Recognition of a bacterial sulfotransferase by a helical minibinder

The site on this bacterial sulfotransferase poses a problem of mixed chemistry. Its helices and adjoining loops present aliphatic and aromatic side chains alongside acids and arginines, so a partner that covers the nonpolar surface must also accommodate charged groups that are costly to remove from water. The partner here is a 68-residue minibinder. All structures and outcomes described are computed predictions, and none has been measured.

Target sequence: MNYLFICGTARSGTTAMWRLVTADERLVIGLERYSKHSSHHALTTDLFTPERFLELRAGDTFYPNLCEFDPYYEKVGALLAHAEYVGDKIPKLFNFLDTLFANIPTAKVIFMLRNIIDVATSFESRANSIQDKSWPETRKTQAAIKEWRNSLLMLKKYHHDDRVFPVIYEEFFAANSSIEPLYQFLGLEPTQAAHLAHQTLLAQNLQLEIKRRKRELSVEGVQQICETAPFALYREVLRTIRAK

Starting binder sequence: MKIPKFLKENMEQLKKPFIELLYFYMYGDFTEEEEKIFDEIIKFFFKSLKELLKLEKDYKKRQKKKKE

Here is the predicted structure of the unmutated complex.
Amino acid sequence: MNYLFICGTARSGTTAMWRLVTADERLVIGLERYSKHSSHHALTTDLFTPERFLELRAGDTFYPNLCEFDPYYEKVGALLAHAEYVGDKIPKLFNFLDTLFANIPTAKVIFMLRNIIDVATSFESRANSIQDKSWPETRKTQAAIKEWRNSLLMLKKYHHDDRVFPVIYEEFFAANSSIEPLYQFLGLEPTQAAHLAHQTLLAQNLQLEIKRRKRELSVEGVQQICETAPFALYREVLRTIRAK
Amino acid sequence: MKIPKFLKENMEQLKKPFIELLYFYMYGDFTEEEEKIFDEIIKFFFKSLKELLKLEKDYKKRQKKKKE
Repeated sequence: MNYLFICGTARSGTTAMWRLVTADERLVIGLERYSKHSSHHALTTDLFTPERFLELRAGDTFYPNLCEFDPYYEKVGALLAHAEYVGDKIPKLFNFLDTLFANIPTAKVIFMLRNIIDVATSFESRANSIQDKSWPETRKTQAAIKEWRNSLLMLKKYHHDDRVFPVIYEEFFAANSSIEPLYQFLGLEPTQAAHLAHQTLLAQNLQLEIKRRKRELSVEGVQQICETAPFALYREVLRTIRAK
Repeated sequence: MKIPKFLKENMEQLKKPFIELLYFYMYGDFTEEEEKIFDEIIKFFFKSLKELLKLEKDYKKRQKKKKE
């Protein structure tokens, strides 16, 4: 059994990657199924047996509503018996990679990276939404910069580790991009479903980029990025990723 | 007050081209020399924005004192 995780700063495209990956029935990945276990350094292989994965417990996740997809879990149950990869999408897992690899030495990680402007804009939008009670109103641009810095430091730490596959969101979802490097990392051949899912996500991403160009980031957010964002670290990490 | 609105509108107008420069910087495949040039452009714009924010704060403080 192989283990696959998806992480990265919140709003860096981890859900889009989850949709791509789970379009392949050989890959059974939860949607923040074990976020509490991650935060307690307790992601272990026993969580991904069919019996355990299908039984939601109170201590498993901060997002129990995401785990209550009855049709998904019925499909997943049948898929788990024949899955090549099992795992979870947990954005904040990037903070806990040391303990993940201590607990599951063979785990593979897809690590999403996105530009700070889009990340911070999404943080501000979520924080300012009256209807979004799950996102703290204080989790804005400064929080985005802090999380982004920490994710960059972890990418720098693990950039030579072949268990970590860094993905630059803007390049992976660009019109001429390929899923072949991702599938080489997985040791799998891409299916027709995977190619179709990738093309669908490229089309959806184009529409989202049009919306993001509406300049939603506040003047205060721009100031905070200019004052404190680690652009030199970002450029170093990008050059490292692109050299591979 | 016209002055606070004017300052706010000008900061919003300055923000737009700066965000486009930041996107260009983030997406571009630049040499280290080119990146240094962009660092200076970003630094110059940031200093200008910071001075505009300080000007707004000082103006508001001065108008508030006149009303007292």

In the starting model, the binder's first helix lays F18, I19, L22, Y23, Y25 and M26 across a surface that includes target I117, V222, C226 and F231. Its second helix adds F46, L49 and L53 along the target helix bearing V219 and Q223, while E35 and D39 pair with target R235. Throughout, residues numbered up to 68 are the binder's, and those above 100 are the target's. Each candidate is made from the best design so far and compared with it.

1. L22Q+E35R+L53M is far inferior by the score. Before the edits, L22 rests on target I117, E35 forms salt bridges with R235 and R239, and L53 meets V219 and Q223. The candidate cannot be placed reliably, so its new contacts are unknown. An amide against a nonpolar side chain and a positive charge facing arginines are both plausible liabilities, but their effects cannot be separated.

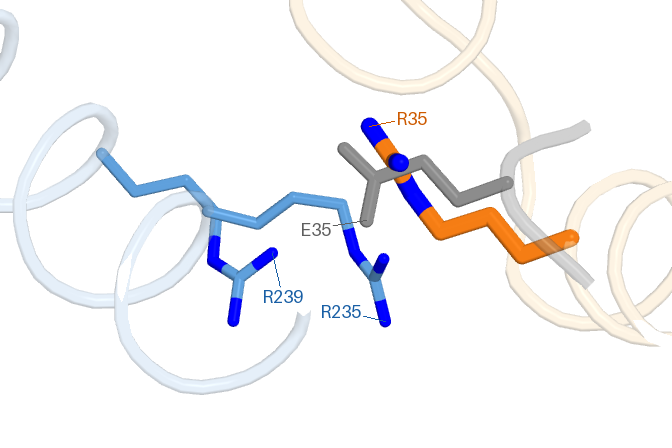
Binder edit E35R beside target R235 and R239, with the old side chain in gray, the new one in orange and target residues in blue. Only one of the repeated predictions is pictured each time, with dashes for its possible hydrogen bonds; some don't hold up in repeat predictions, and the text doesn't count them.

2. E12M+Y25F+L53I is inferior to the starting design by the score. Y25, on the first helix, lies against target F231 and R235 and hydrogen-bonds to the latter; phenylalanine keeps its ring but lacks its hydroxyl. The other edits alter side chains next to target V219. With no dependable model of the complex, the loss cannot be assigned to any one edit.

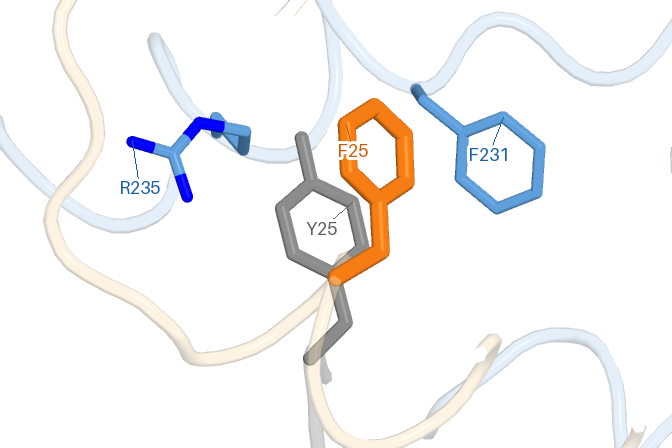
Binder edit Y25F with target F231 and R235.

3. I19F alone is also inferior by the score. I19 contacts target V222 from the first helix, and the placement of the edited binder is uncertain. Both side chains are hydrophobic, which suggests that the ring's size or shape is poorly accommodated among its present neighbors.

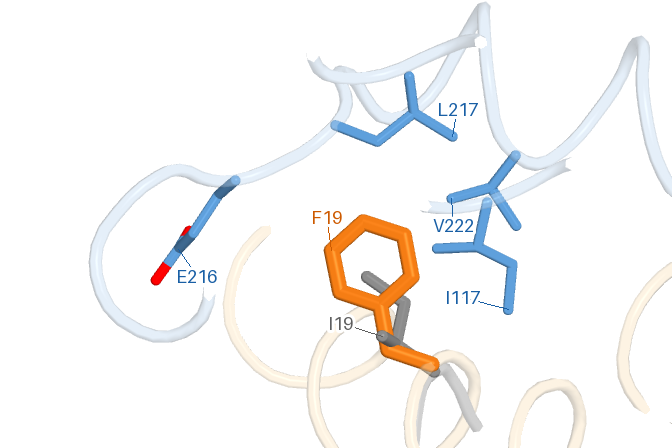
Binder edit I19F with target I117, E216, L217 and V222.

4. Y27F leaves the score about level, and the edit is not kept. Tyrosine at the end of the first helix lies against target E170, and phenylalanine keeps that contact while reaching N115. Elsewhere, binder E12 gains contact with V219 as L49 loses it. The hydroxyl appears dispensable in this setting.

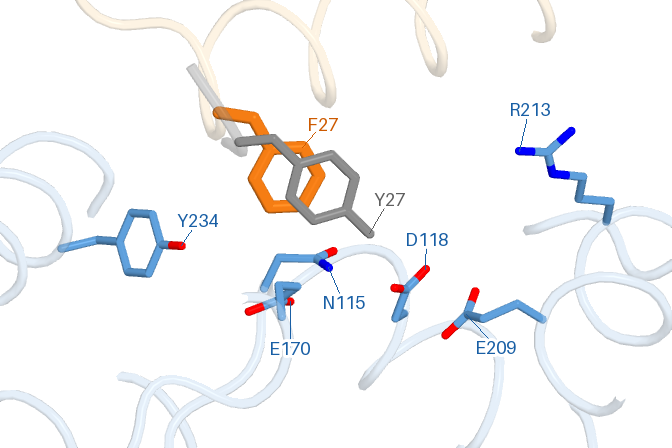
Binder edit Y27F among target residues including N115, E170 and Y234.

5. E35D is comparable to the starting design by the score and is set aside. Aspartate is shorter by a methylene group, yet from the second helix it still lies against target R235 and forms salt bridges with R235 and R239. The long, flexible arginines can probably meet a carboxylate at either distance.

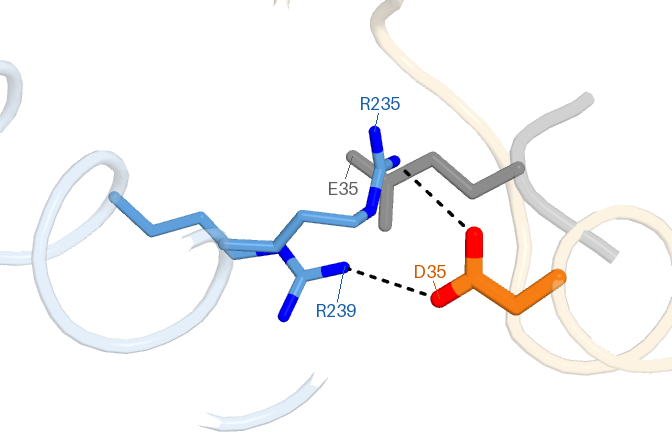
Binder edit E35D with target R235 and R239.

6. By the score, E20T+Y25D+D39E is inferior. E20 has no persistent partner on the target, whereas Y25 covers F231 and D39 pairs with R235. No reliable arrangement emerges after the edits. Putting a short carboxylate beside the F231 ring may be costly, although the accompanying edits could contribute.

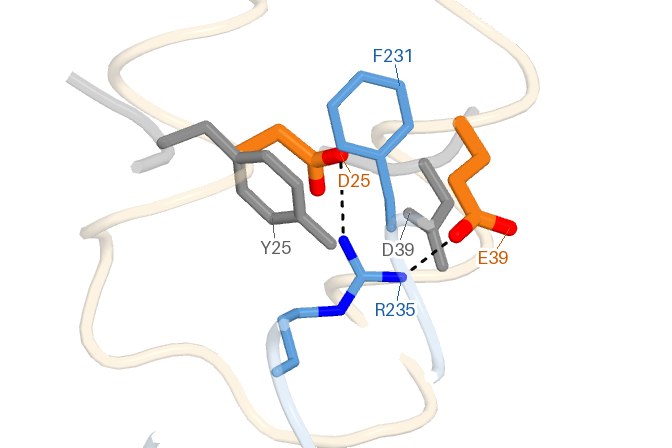
Binder edits Y25D+D39E with target F231 and R235.

7. K15Q+Y23E+Y25F proves far inferior by the score. K15 ordinarily hydrogen-bonds to the backbone of target L217 and lies along V219 and V222, while Y23 covers I117 and hydrogen-bonds to D118. The new contacts cannot be established. Glutamate near D118 could be repelled, glutamine may lack the reach of lysine, and position 25 again loses its hydroxyl near R235.

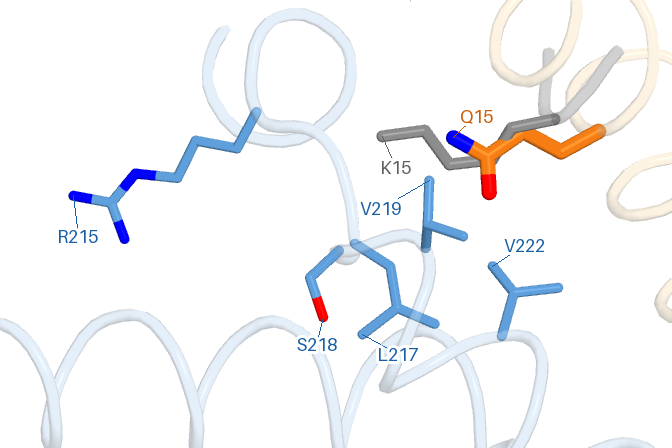
Binder edit K15Q with target R215, L217, S218, V219 and V222.

8. With D39E alone, the score is essentially unchanged, and the starting design stands. The salt bridge from D39 to target R235 disappears, and the longer glutamate finds no lasting partner, while Y25 gains a backbone hydrogen bond to R235. Either this ion pair contributes little or the new bond offsets its loss.

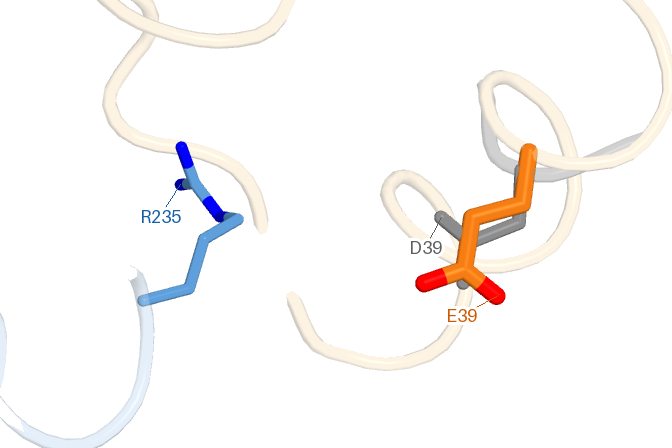
Binder edit D39E with target R235.

9. L22Q+Y25V+E35D is inferior by the score. The edits put a polar group where L22 meets target I117 and a small branched side chain where Y25 meets F231 and R235, and the resulting complex is uncertain. Since E35D alone is neutral, suspicion falls on the first-helix edits, singly or together.

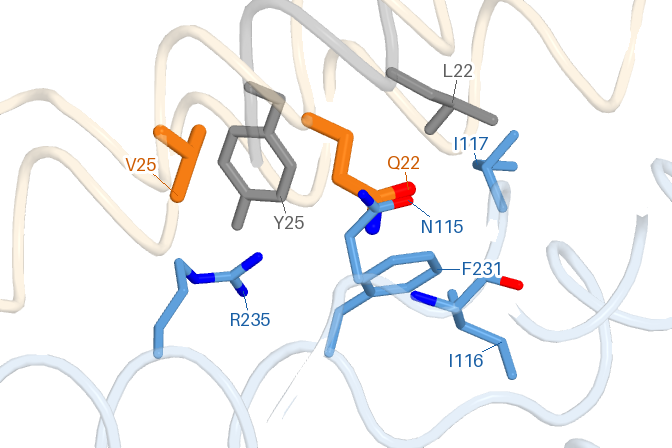
Binder edits L22Q+Y25V with target N115, I116, I117, F231 and R235.

10. K16R is on a par with the starting design by the score and is not carried forward. Lysine at this first-helix position has no steady partner, whereas arginine forms a salt bridge with target E216; L49 also gains contact with Q223. Ion pairs often do little more than repay the cost of shedding water, which may be the case here.

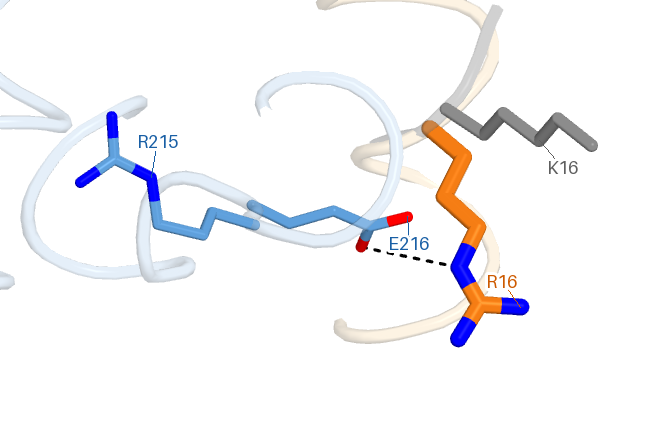
Binder edit K16R with target R215 and E216.

11. The single edit E12V is inferior by the score. E12 only grazes target V219, and the valine variant has no trustworthy placement, so the contacts do not explain the result. Valine's weak preference for helices is one possible cause.

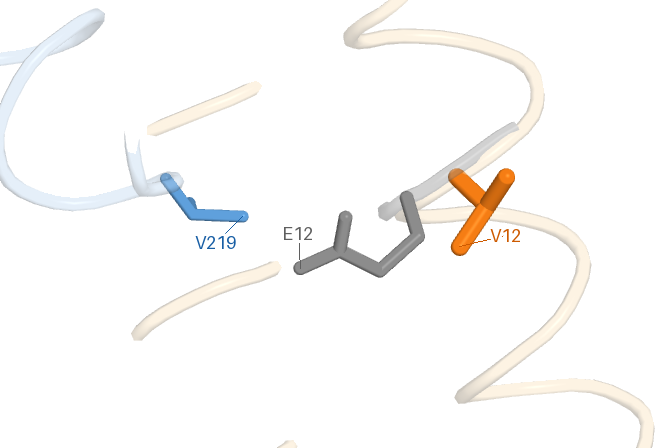
Binder edit E12V with target V219.

12. K15S+I19L+Y25D is far inferior by the score to the starting design. Serine is probably too short to reproduce the bond from K15 to the target L217 backbone, leucine changes the branching next to V222, and aspartate replaces the ring beside F231. These readings rest on the old contacts, since the new ones cannot be modelled with confidence.

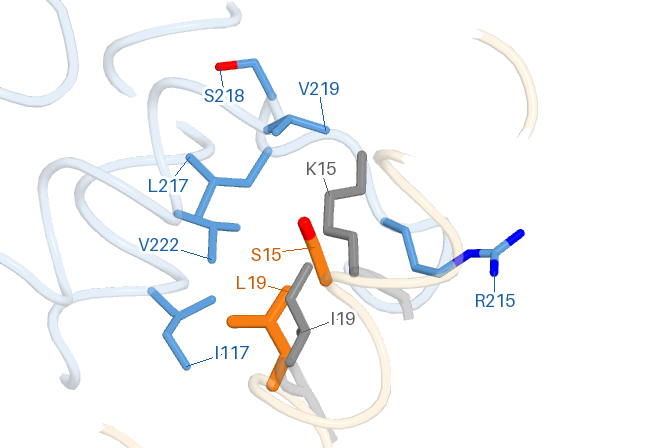
Binder edits K15S+I19L, with the variant laid onto the earlier design's pose, near target residues including L217, V219 and V222.

13. F18Q+Y25K+F46V is superior by the score and becomes the best design so far. Q18 keeps contact with target V222 but gives up C226, and V46 keeps C226 and E227 but gives up Q223. K25 still lies on F231 and makes a backbone hydrogen bond to R235, despite the nearby like charge. Elsewhere, L22 gains I225 and F231, Y27 trades its E170 contact for a hydrogen bond to Y234, and Y23 parts from D118. Removing the bulky rings may let the helices settle differently, but no single edit can be credited.

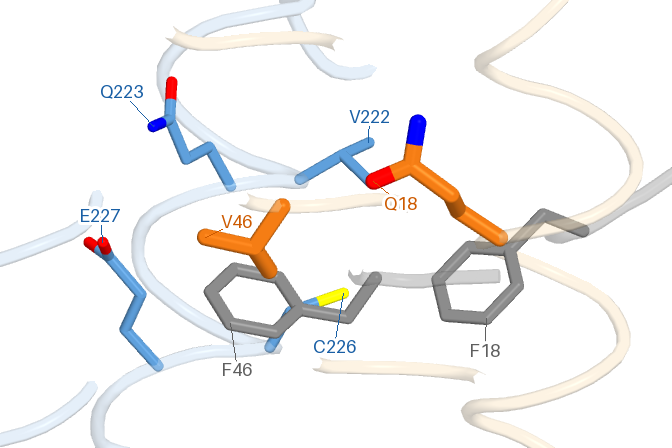
Binder edits F18Q+F46V with target V222, Q223, C226 and E227.

14. Against this new design, M26F+K50E+L53K is far inferior by the score. F26 retains the methionine's contacts with target N115, F231 and Y234 and exchanges I117 for I116 and W148. On the second helix, charge reversal at position 50 removes a salt bridge to E227, and K53 loses the leucine's light touch on E220 and Q223. Although L22, Y23 and Y27 gain contacts, K15 loses its hold on L217, V219 and V222. Loosening at that end of the site may outweigh the gains.

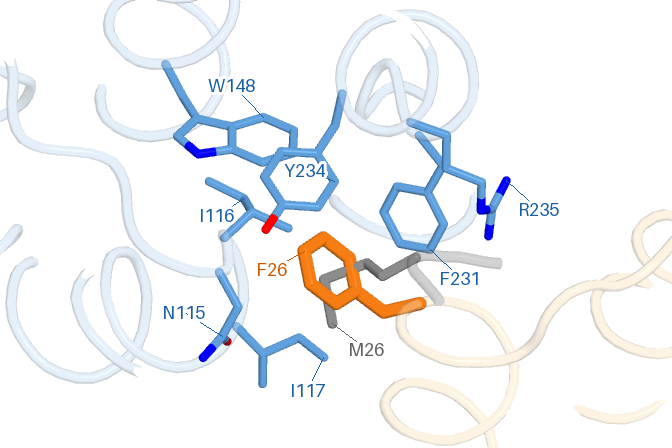
Binder edit M26F among target residues including N115, I116, W148, F231 and Y234.

15. I19W+Y27K+G28D is likewise far inferior by the score. In the best design so far, I19 meets target V222, Y27 lies on Y234 and L238 and hydrogen-bonds to Y234, and G28 in the loop brushes R235. The candidate has no well-defined position on the target. The bulk of tryptophan, the loss of the tyrosine and the loss of glycine's backbone freedom are all possible causes.

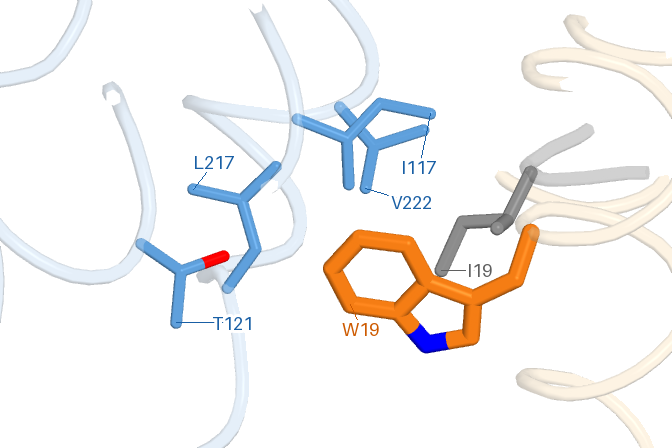
Binder edit I19W with target I117, T121, L217 and V222.

16. Q18I is superior by the score and is carried forward. Both glutamine and isoleucine contact target V222, and elsewhere L49 loses its contact with Q223. The gain therefore seems to come from a better chemical match: a compact hydrocarbon can lie against valine without taking an amide out of water.

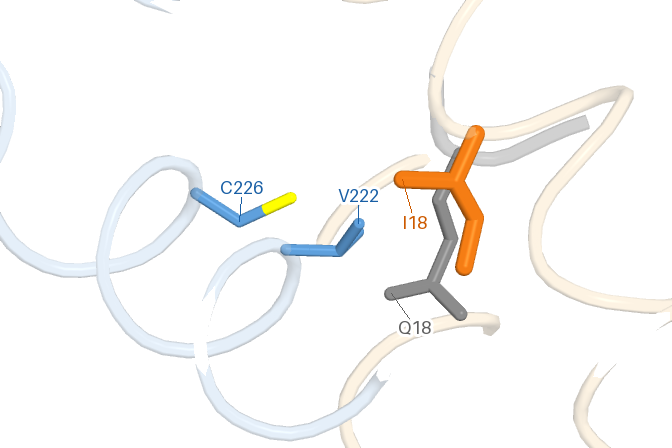
Binder edit Q18I with target V222 and C226.

17. I19F, now made beside I18, is superior by the score and is kept. Where isoleucine touches only target V222, phenylalanine spans I117, L217 and V222. Binder V46 gains Q223 and L49 gains V222, while M11 and K15 lose V219 and K15 loses a salt bridge to E216. The same edit is inferior in candidate 3, so its value depends on the intervening edits at positions 18, 25 and 46. A smaller neighbor at 18 may make room for the ring, though no candidate isolates that effect.

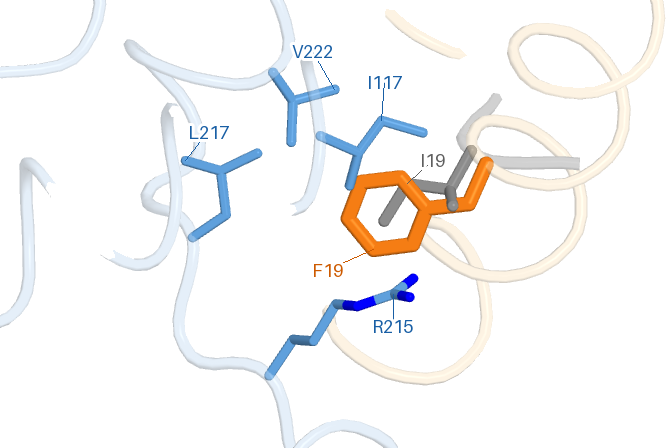
Binder edit I19F with target I117, R215, L217 and V222.

18. Y27F is about level with the best design so far by the score and is not adopted. The hydrogen bond to target Y234 is lost, but the ring stays on Y234 and L238 and adds N115 and E170, while M26 gains I116 and W148. As in candidate 4, the hydroxyl seems to offer little net benefit.

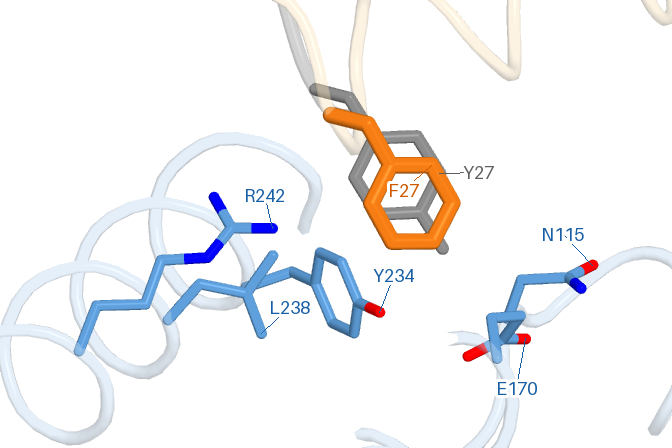
Binder edit Y27F with target N115, E170, Y234, L238 and R242.

The best design overall is candidate 17, which differs from the start by F18I+I19F+Y25K+F46V. It is far superior to the starting design by the score, and its interface is predicted with confidence.

Final binder sequence: MKIPKFLKENMEQLKKPIFELLYFKMYGDFTEEEEKIFDEIIKFFVKSLKELLKLEKDYKKRQKKKKE

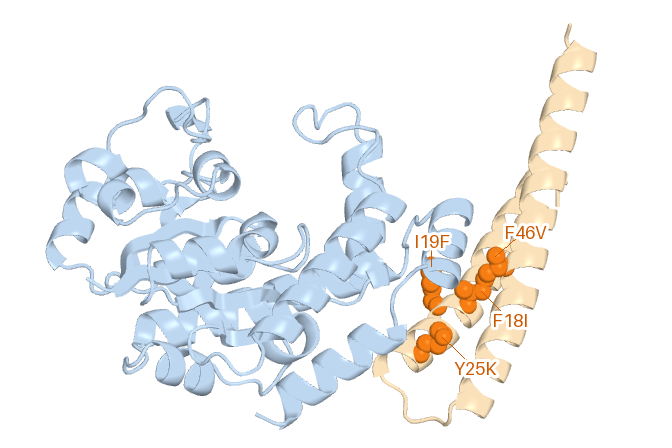
The whole final complex, with the target in pale blue, the binder in pale orange and the side chains that differ from the start as orange spheres.

For this target, the predictions favor a largely nonpolar face on the binder's first helix. Isoleucine at 18 suits target V222, and phenylalanine at 19 bridges I117, L217 and V222, though its benefit appears only in the design carrying I18, K25 and V46. L22, Y23 and M26 cover I117, with L22 and M26 also reaching F231. Position 27 accepts either tyrosine or phenylalanine against Y234 and L238. Position 25 need not be aromatic, since the long chain of lysine can also lie on F231.

On the second helix, the favored design sets aliphatic I42, V46, L49 and L53 along the target helix from V219 to C226. Polar contacts flank this core, with K15 reaching the L217 backbone and an acid at 35 pairing with R235; in the starting design, either aspartate or glutamate serves there. Adding a salt bridge at 16 or losing one at 39 makes little computed difference.

The predictions disfavor valine at 12. They also argue against glutamine at 22, acids at 23 or 25, shorter side chains at 15, tryptophan at 19, lysine at 27 and charge reversal at 35 or 50, but more tentatively, because each of these appears only in combination with other edits.